The starting design was an antibody Fv modelled against a four helix bundle protein from Flavobacteriaceae, lying across its helices and its N-terminal tail.

Target: MKDQKFDLEDRLVDFAVSAAIFCRDLPNDSVGVYYGNQLLRSSGSAALNFGELQGTNSDRDFIHKAGLSLKELKESRVNLKILKKLEYANTQKSEGLQDEAEQLIKIIATIIKNKKG

Starting design: VH: QITLKESGPTLVKPTQTLTLTCTFSGFWLLTSGLYISWIRQPPGKALEWLASINYKDEKLNNPSLKSRLTVTKDTSKNQVVLTMTNMDPVDTATYYCARLRQGYDNNWYFDVWGQGTLVTVSS VL: DIQMTQSPSSLSTSVGDRVTITCRASQGIDNDLAWYQQKPGKAPKLLIYAADTLESGVASRFSGSGSGTDFTFTISSLQPEDVATYFCQQDETDLLTFGQGTKLEIK

This is the structural model for those sequences.
């Protein structure tokens, strides 16, 4: 499937959008507001940090920015696990987001590993 | 847990149209890195890929069957529907729904499969 | 169309033996190859993708190698639960194609 688009930035944007839609369905109490805001921040930051890779001038700068994106995805994954255990939203939606986060973590971790040689 | 389940008729007469539904759960069809796909396996024979659809309604079809196949989705129901026209006894097979996932370096593989449904085409 | 040809078509061997199955593509496919296990009456299960990458939760006795046109699937020490048919699949083109399968039995 070499003709298929491979655009990791778009996948991270899609993840951030899906996380935002998921957060709209959270209960509007102090717990839902706290974890919802944390998830919005981390999923959005993962996409934004990855988007900055296009403008890096060195492998060290690239690895640093990719590392920030990876950190934010791992935070998103933990946040989704918390929300699932709290039963704060639809379990299928939280599991679907966790699955995508896990795949994005694997992909970015491999990119970092390959860049380090 | 991620699951896919095929449903539809198990017996179809020659010339009839087959309609199969794949109902999936535990994930969303939310990125260009996923397709829901239909694959069939005649008894004792190789797997044959039929069609795939993604969240944007982008479709891939086996060119040898393209004129007979329609794949559609209903994202609100987590369903993908295969329609195959002019069924023939040679189309007797187990029909699978499977998730096609994009990995690193643009490798694509079927990471989760339904249990399959046997469709027999017979007078 | 890319045709995938597996060898052997069937194989009977003993528990603990090393098993080797090969897959040949009719044209170059880089590392765009996956291996599946299908137990009798069951759906296929993904074992290996990108020719050599083990899927999460798959036993370490399974491995793959190769690139281009020639690919090898190996079970380092055959277990009783490995009785199945094994398939390769190419993803180089949008017309996804599978090998005809290798039936593995225990003597």
């Amino acid at each position: 499937m070499k003709d298929q688009k491979f655009d990791l930035e778009d996948r991270l944007v899609d993840f951030a959008v899906s996380a935002a839609i998921f957060c709209r369905d959270l209960p509007n109490d102090s717990v839902g507001v706290y974890y919802g805001n944390q998830l919005l921040r981390s999923s959005g930051s993962a996409a934004l940090n990855f988007g900055e890779l296009q403008g890096t001038n060195s492998d060290r700068d690239f690895i640093h920015k990719a590392g920030l994106s990876l950190k934010e995805l791992k935070e998103s994954r933990v946040n989704l696990k918390i929300l699932k255990k709290l039963e704060y939203a639809n379990t299928q939606k939280s599991e679907g987001l966790q699955d995508e986060a896990e795949q994005l973590i694997k992909i970015i971790a491999t990119i970092i590993k390959n860049k380090k040689g | 847990q991620i699951t896919l389940k095929e449903s539809g008729p198990t017996l179809v007469k020659p010339t009839q149209t087959l309609t199969l539904t794949c109902t999936f759960s535990g994930f969303w069809l939310l990125t260009s890195g996923l397709y829901i796909s239909w694959i069939r396996q005649p008894p004792g024979k190789a797997l044959e890929w039929l069609a795939s659809i993604n969240y944007k309604d982008e479709k891939l079809n086996n060119p040898s069957l393209k004129s007979r196949l329609t794949v559609t989705k209903d994202t609100s129901k987590n369903q993908v529907v295969l329609t195959m026209t002019n069924m023939d006894p040679v189309d007797t097979a187990t029909y699978y729904c499977a998730r096609l996932r994009q990995g690193y370096d643009n490798n694509w593989y079927f990471d989760v499969w339904g249990q399959g449904t046997l469709v027999t085409v017979s007078s | 169309d890319i045709q995938m040809t597996q060898s052997p078509s069937s194989l009977s061997t003993s528990v603990g033996d090393r098993v080797t199955i090969t897959c040949r593509a009719s044209q170059g496919i880089d590392n765009d190859l996956a291996w599946y296990q299908q137990k009798p009456g069951k759906a296929p299960k993904l074992l290996i993708y990108a020719a050599d990458t083990l899927e999460s939760g798959v036993a370490s006795r399974f491995s793959g190698s190769g690139s281009g046109t020639d690919f090898t699937f190996t079970i380092s020490s055959l277990q009783p639960e490995d009785v199945a048919t094994y398939f390769c699949q190419q993803d180089e083109t949008d017309l996804l194609t599978f090998g005809q399968g290798t039936k593995l039995e225990i003597k």

Numbering is sequential along each chain, with no antibody scheme applied. Heavy-chain CDR-H1 lay near target S18 and K93, while CDR-H3 reached from the tail to the helix bearing target D99, E100 and N114. Light-chain CDR-L3 held target M1 and K2, largely through backbone hydrogen bonds. All structures and binding effects here were computed, not measured, and reflect how a structure prediction model judged the interface.

## Mutant 1: heavy-chain L30F, Y104E

Heavy-chain L30F with Y104E had a positive predicted effect and became the working design. L30 had only grazed target D14 and S18, whereas the phenylalanine rested against S18, G96, L97 and E100. Heavy-chain E104 lost the tyrosine's hydrogen bond to target N114, kept I107 and T110, and added K106. Fuller packing between helices or an acid near that lysine could explain the gain.

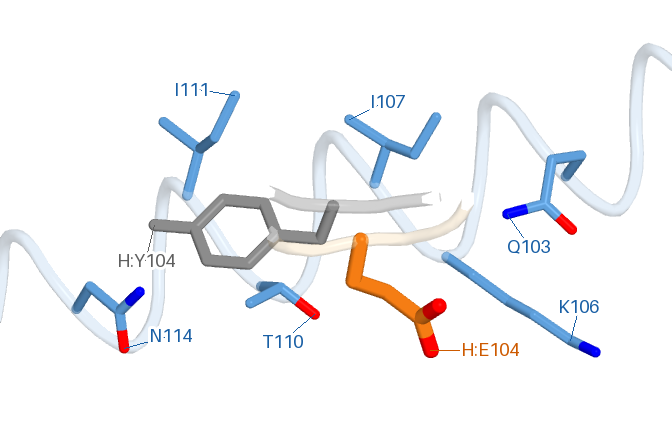
Heavy-chain Y104E near target K106, I107, T110 and N114, with the old side chain gray, the new one orange and target residues blue. These views use one predicted model apiece and draw its polar contacts as dashes; only those that persist from model to model count as bonds in the text.

## Mutant 2: heavy-chain T31H, Q102G

Adding heavy-chain T31H and Q102G made the Fv more likely to bind, by the model, and both were kept. Where threonine had simply touched target E100, histidine hydrogen-bonded to both R11 and E100. Heavy-chain G102 gave up side-chain contacts with target F6 and R11 but retained the backbone bond to R11. Glycine may have eased the loop's fit, though neither substitution was tested alone.

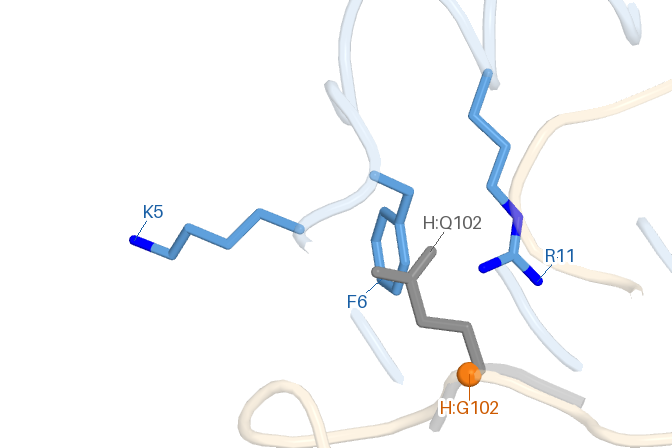
Heavy-chain Q102G beside target K5, F6 and R11.

## Mutant 3: heavy-chain D105E, N107L

The heavy-chain D105E and N107L mutant outperformed the working design in silico and replaced it. The glutamate hydrogen-bonded to target N114 just as the aspartate had, and heavy-chain position 107 had no stable contact before or after. Packing changed elsewhere, with heavy-chain F30 reaching target D14 and leaving G96, but the contacts offered no clear explanation.

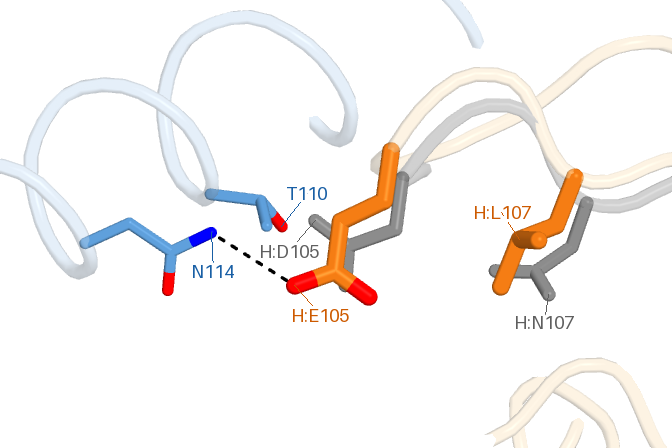
Heavy-chain D105E and N107L with target T110 and N114.

## Mutant 4: heavy-chain H31S, light-chain E92K

The predicted effect of heavy-chain H31S with light-chain E92K was negative, so neither was kept. Serine preserved the hydrogen bonds to target R11 and E100 without the histidine's packing. Light-chain K92 kept its backbone bond to target K2 but put a positive charge beside that lysine, making repulsion a plausible cause.

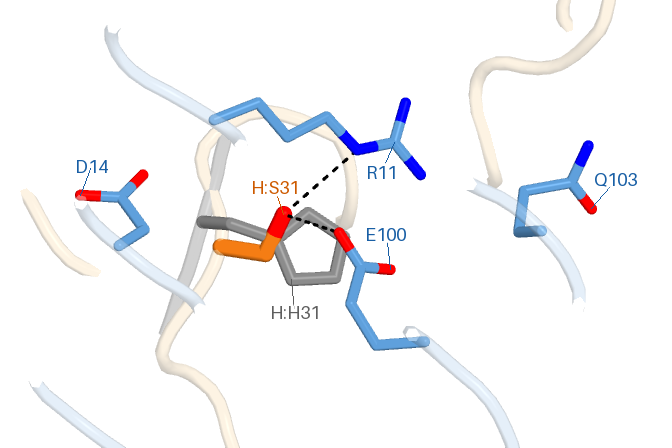
Heavy-chain H31S among target R11, D14 and E100.

## Mutant 5: heavy-chain W28F, H31T

Heavy-chain W28F and H31T left the prediction essentially unchanged, and the working design stood. Phenylalanine covered target K93, G96 and L97 as tryptophan had, suggesting that a smaller ring sufficed. Threonine packed less broadly than histidine but still hydrogen-bonded to target R11 and E100.

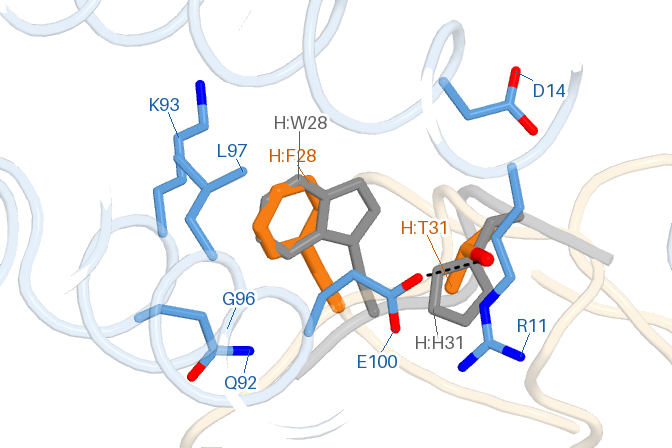
Heavy-chain W28F and H31T with target R11, K93, G96, L97 and E100.

## Mutant 6: heavy-chain G33T, Y55G

With heavy-chain G33T and Y55G, the Fv was far less likely to bind, by the model, and the pair was dropped. Threonine pressed against target F6 and R11, which glycine had only skimmed, while removing the tyrosine cost a hydrogen bond to target D14. Heavy-chain F30 also left target S18, L97 and E100. Crowding of CDR-H1, the missing bond or both may have been responsible.

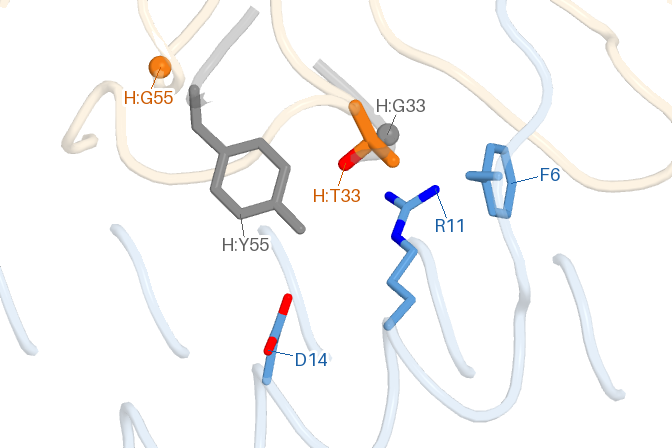
Heavy-chain G33T and Y55G near target F6, R11 and D14.

## Mutant 7: heavy-chain F30H, H31T

Heavy-chain F30H plus H31T underperformed badly in silico and was discarded. Heavy-chain H30 hydrogen-bonded to target S18 in place of the phenylalanine's packing across D14, S18, L97 and E100. This time the threonine made no hydrogen bonds to target R11 or E100. Since mutant 5 had tolerated H31T, the likelier problem was a polar ring in a spot suited to a hydrophobic one.

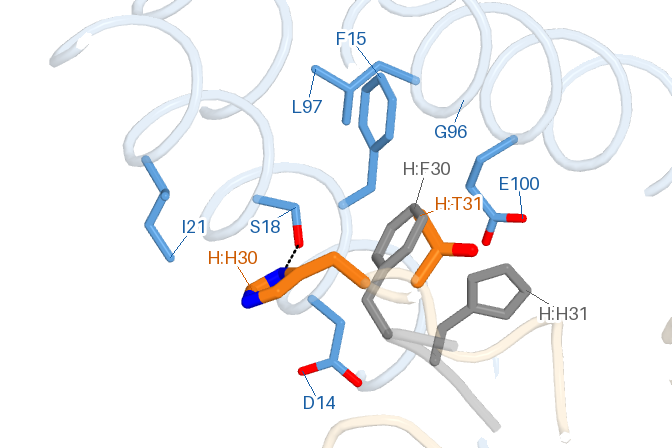
Heavy-chain F30H and H31T with target D14, S18, L97 and E100.

## Mutant 8: heavy-chain Y55R, R101N

Combining heavy-chain Y55R and R101N had a strongly negative predicted effect, leaving the working design in place. Locally, both looked reasonable: heavy-chain R55 turned a hydrogen bond with target D14 into a salt bridge, and heavy-chain N101 added a hydrogen bond to the existing contact with target Q103. However, heavy-chain H31 lost its bond to target E100. The contacts did not readily explain so large a drop.

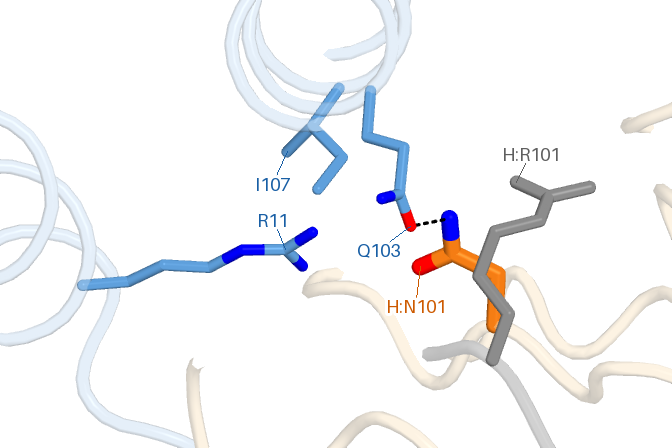
Heavy-chain R101N beside target R11, Q103 and I107.

## Mutant 9: heavy-chain G26V, R99L

The model rated heavy-chain G26V with R99L much less likely to bind, and neither carried forward. Valine leaned on target E95 and G96, where glycine had made little contact, and neighbouring heavy-chain W28 came off target K93 and L97. Leucine could not replace the arginine's salt bridge to target D99. Either the displaced ring or the lost charge pair could have mattered.

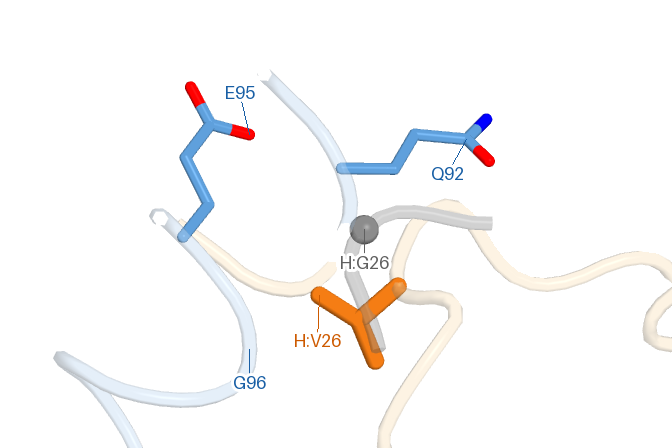
Heavy-chain G26V against target Q92, E95 and G96.

## Mutant 10: heavy-chain W28Y, H31S

Heavy-chain W28Y and H31S came out about level in silico and were not adopted. Tyrosine kept only target K93 of the tryptophan's partners, while serine maintained the bonds to target R11 and E100. Those bonds apparently did not need a histidine. The tolerance of H31S here also pointed toward light-chain E92K as the liability in mutant 4.

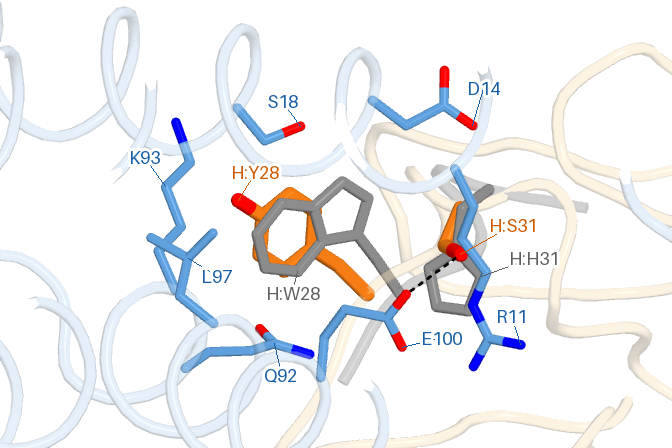
Heavy-chain W28Y and H31S with target R11, K93, L97 and E100.

## Mutant 11: heavy-chain H31T, G33S

For heavy-chain H31T with G33S, the predicted effect was sharply negative, and both were set aside. Unlike glycine, serine lay firmly against target F6 and R11 and hydrogen-bonded to R11. Heavy-chain T31 bonded to target D14 instead of R11 and E100. As in mutant 6, a side chain at heavy-chain position 33 seemed to disturb its neighbours despite making contacts itself.

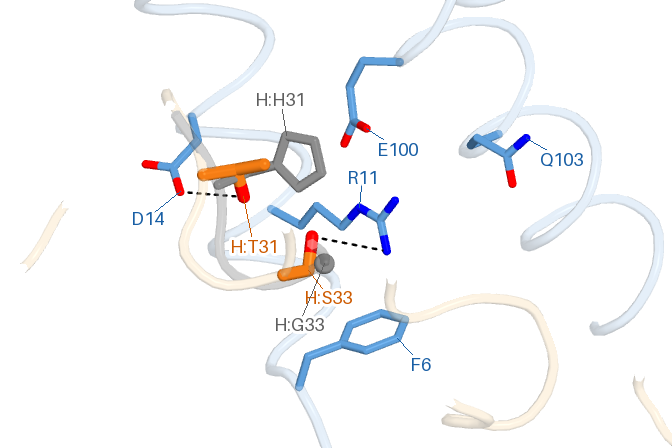
Heavy-chain H31T and G33S near target F6, R11, D14 and E100.

## Mutant 12: heavy-chain F27D, light-chain T93R

Heavy-chain F27D and light-chain T93R underperformed by a wide margin in silico and were rejected. The phenylalanine had only brushed target Q92 and G96, and the threonine had shared a backbone hydrogen bond with target M1. The model could not place the mutant reliably, so there were no new contacts to interpret.

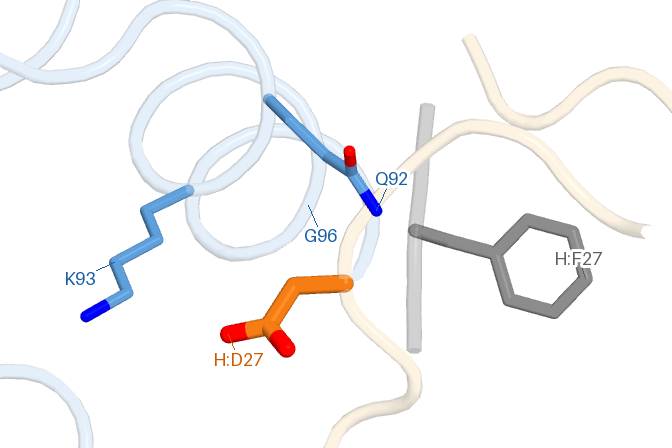
Heavy-chain F27D overlaid on the working design's pose, with target Q92, K93 and G96.

## Mutant 13: heavy-chain W28Q, light-chain D91E

Pairing heavy-chain W28Q with light-chain D91E made binding far less likely, by the model, so the working design stayed. The tryptophan had covered target K93, G96 and L97, and the aspartate had held target M1 through packing and a backbone bond. No trustworthy arrangement emerged for the mutant. A need for a ring would fit the tolerated heavy-chain W28F and W28Y, but the light-chain substitution could also have been responsible.

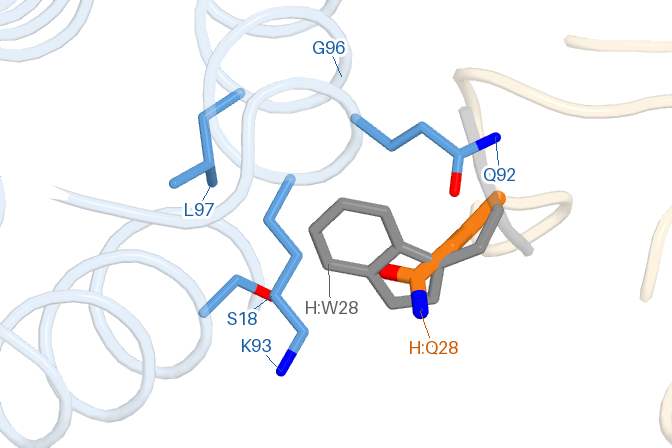
Heavy-chain W28Q beside target K93, G96 and L97.

## Mutant 14: heavy-chain H31T, light-chain L96F

Heavy-chain H31T with light-chain L96F had a negative predicted effect and was not retained. Threonine kept the hydrogen bond to target E100 but not to R11, and phenylalanine lost the leucine's contact with target M1. Given that H31T had been tolerated once, the bulkier light-chain residue may have fitted poorly around the target's N-terminus.

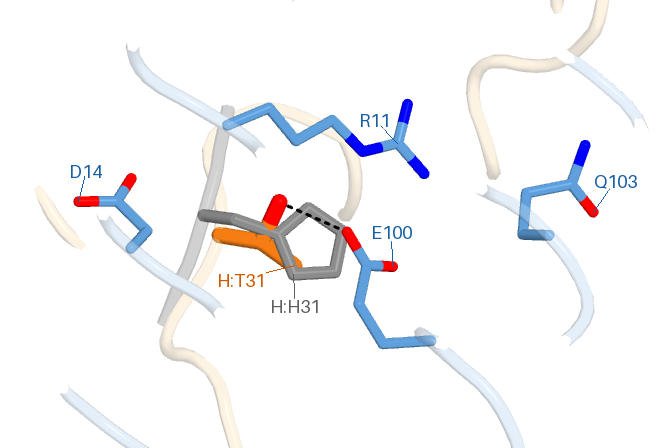
Heavy-chain H31T among target R11, D14 and E100.

## Mutant 15: light-chain D94W, L96I

Light-chain D94W and L96I underperformed in silico and went no further. Tryptophan merely exchanged the aspartate's glancing contact with target M1 for one with Q4. Isoleucine lost the leucine's hold on target M1, and heavy-chain L60 slipped off target M1 and Q4. Together with mutant 14, this suggested that packing around the methionine was sensitive to shape.

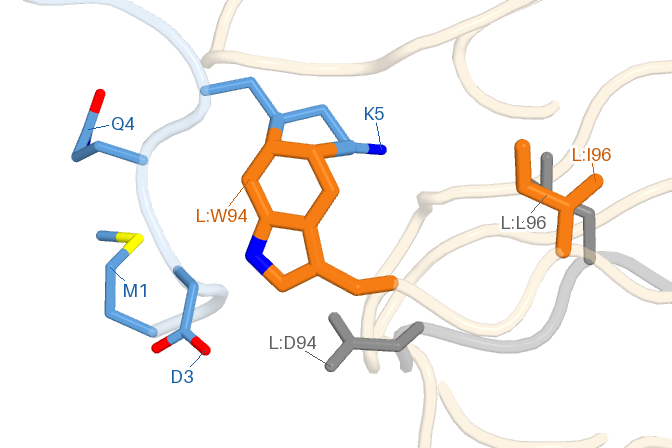
Light-chain D94W and L96I with target M1, D3, Q4 and K5.

## Mutant 16: heavy-chain G33E, D111Y

A large negative predicted effect followed heavy-chain G33E and D111Y, and neither was kept. Replacing glycine, the glutamate formed a salt bridge with target R11 and bonded to the backbone of D7 and L8. Tyrosine reached target D99 and Q103, where the aspartate had no stable contact. Yet the Fv shifted, and heavy-chain W28 lost target K93 and L97. The new contacts probably came at the expense of the overall fit.

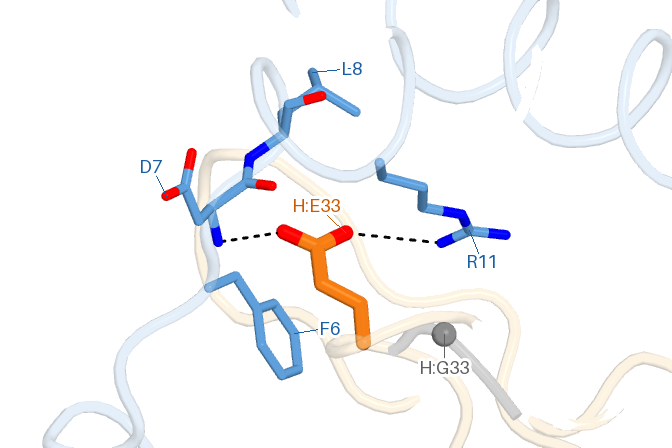
Heavy-chain G33E near target F6, D7, L8 and R11.

## Mutant 17: heavy-chain E104S, W108S

Heavy-chain E104S and W108S left the Fv much less likely to bind, by the model, and were dropped. Heavy-chain S104 lost the glutamate's packing against target K106 and T110. The tryptophan had spanned target M1, Q4 and F6 and bonded to the Q4 backbone, whereas serine kept only F6. The Fv also moved, perhaps because CDR-H3 had lost support on both helix and tail.

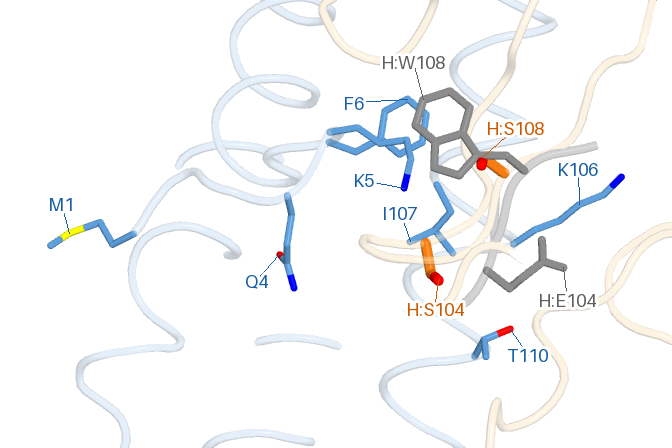
Heavy-chain W108S and E104S with target M1, Q4, F6, K106 and T110.

## What the predictions favored

The best design overall was mutant 3, which carried heavy-chain L30F, T31H, Q102G, Y104E, D105E and N107L. It far outperformed the start in silico, with a confidently predicted interface.

Final design: VH: QITLKESGPTLVKPTQTLTLTCTFSGFWLFHSGLYISWIRQPPGKALEWLASINYKDEKLNNPSLKSRLTVTKDTSKNQVVLTMTNMDPVDTATYYCARLRGGEENLWYFDVWGQGTLVTVSS VL: DIQMTQSPSSLSTSVGDRVTITCRASQGIDNDLAWYQQKPGKAPKLLIYAADTLESGVASRFSGSGSGTDFTFTISSLQPEDVATYFCQQDETDLLTFGQGTKLEIK

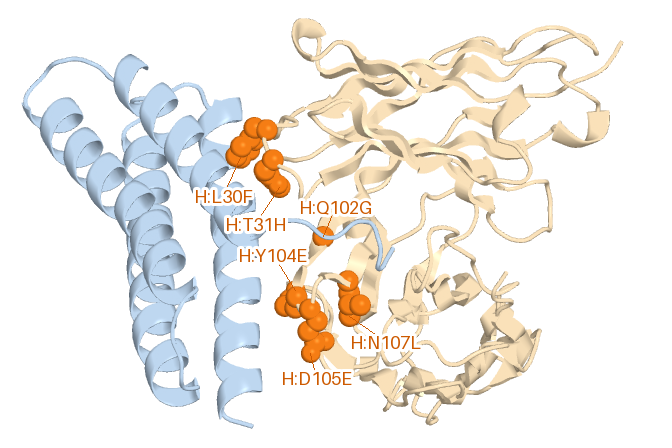
The final complex, with the target pale blue, the binder pale orange and side chains that differ from the start as orange spheres.

Because substitutions came in pairs, the preferences of single positions remained inferences. On the helices, the predictions favored an aromatic ring at heavy-chain 28 beside target K93, phenylalanine at heavy-chain 30 between target S18 and L97, and a hydrogen-bonding residue at heavy-chain 31 for target R11 and E100, where histidine, threonine or serine could serve. Around these, heavy-chain Y55 and R99 met target D14 and D99, heavy-chain G102 offered its backbone to target R11, and heavy-chain E104 and E105 met target K106 and N114.

On the tail, they favored large heavy-chain W108 and light-chain L96 against target M1, with the CDR-L3 backbone bonded to target M1 and K2. They disfavored mutants that put a side chain on heavy-chain G33, replaced the hydrophobic rings at heavy-chain 28 or 30 with polar residues, shrank the CDR-H3 side chains at 104 and 108, or placed a positive charge beside target K2. Extra hydrogen bonds and salt bridges brought no predicted benefit when CDR-H1 lost its fit along the way.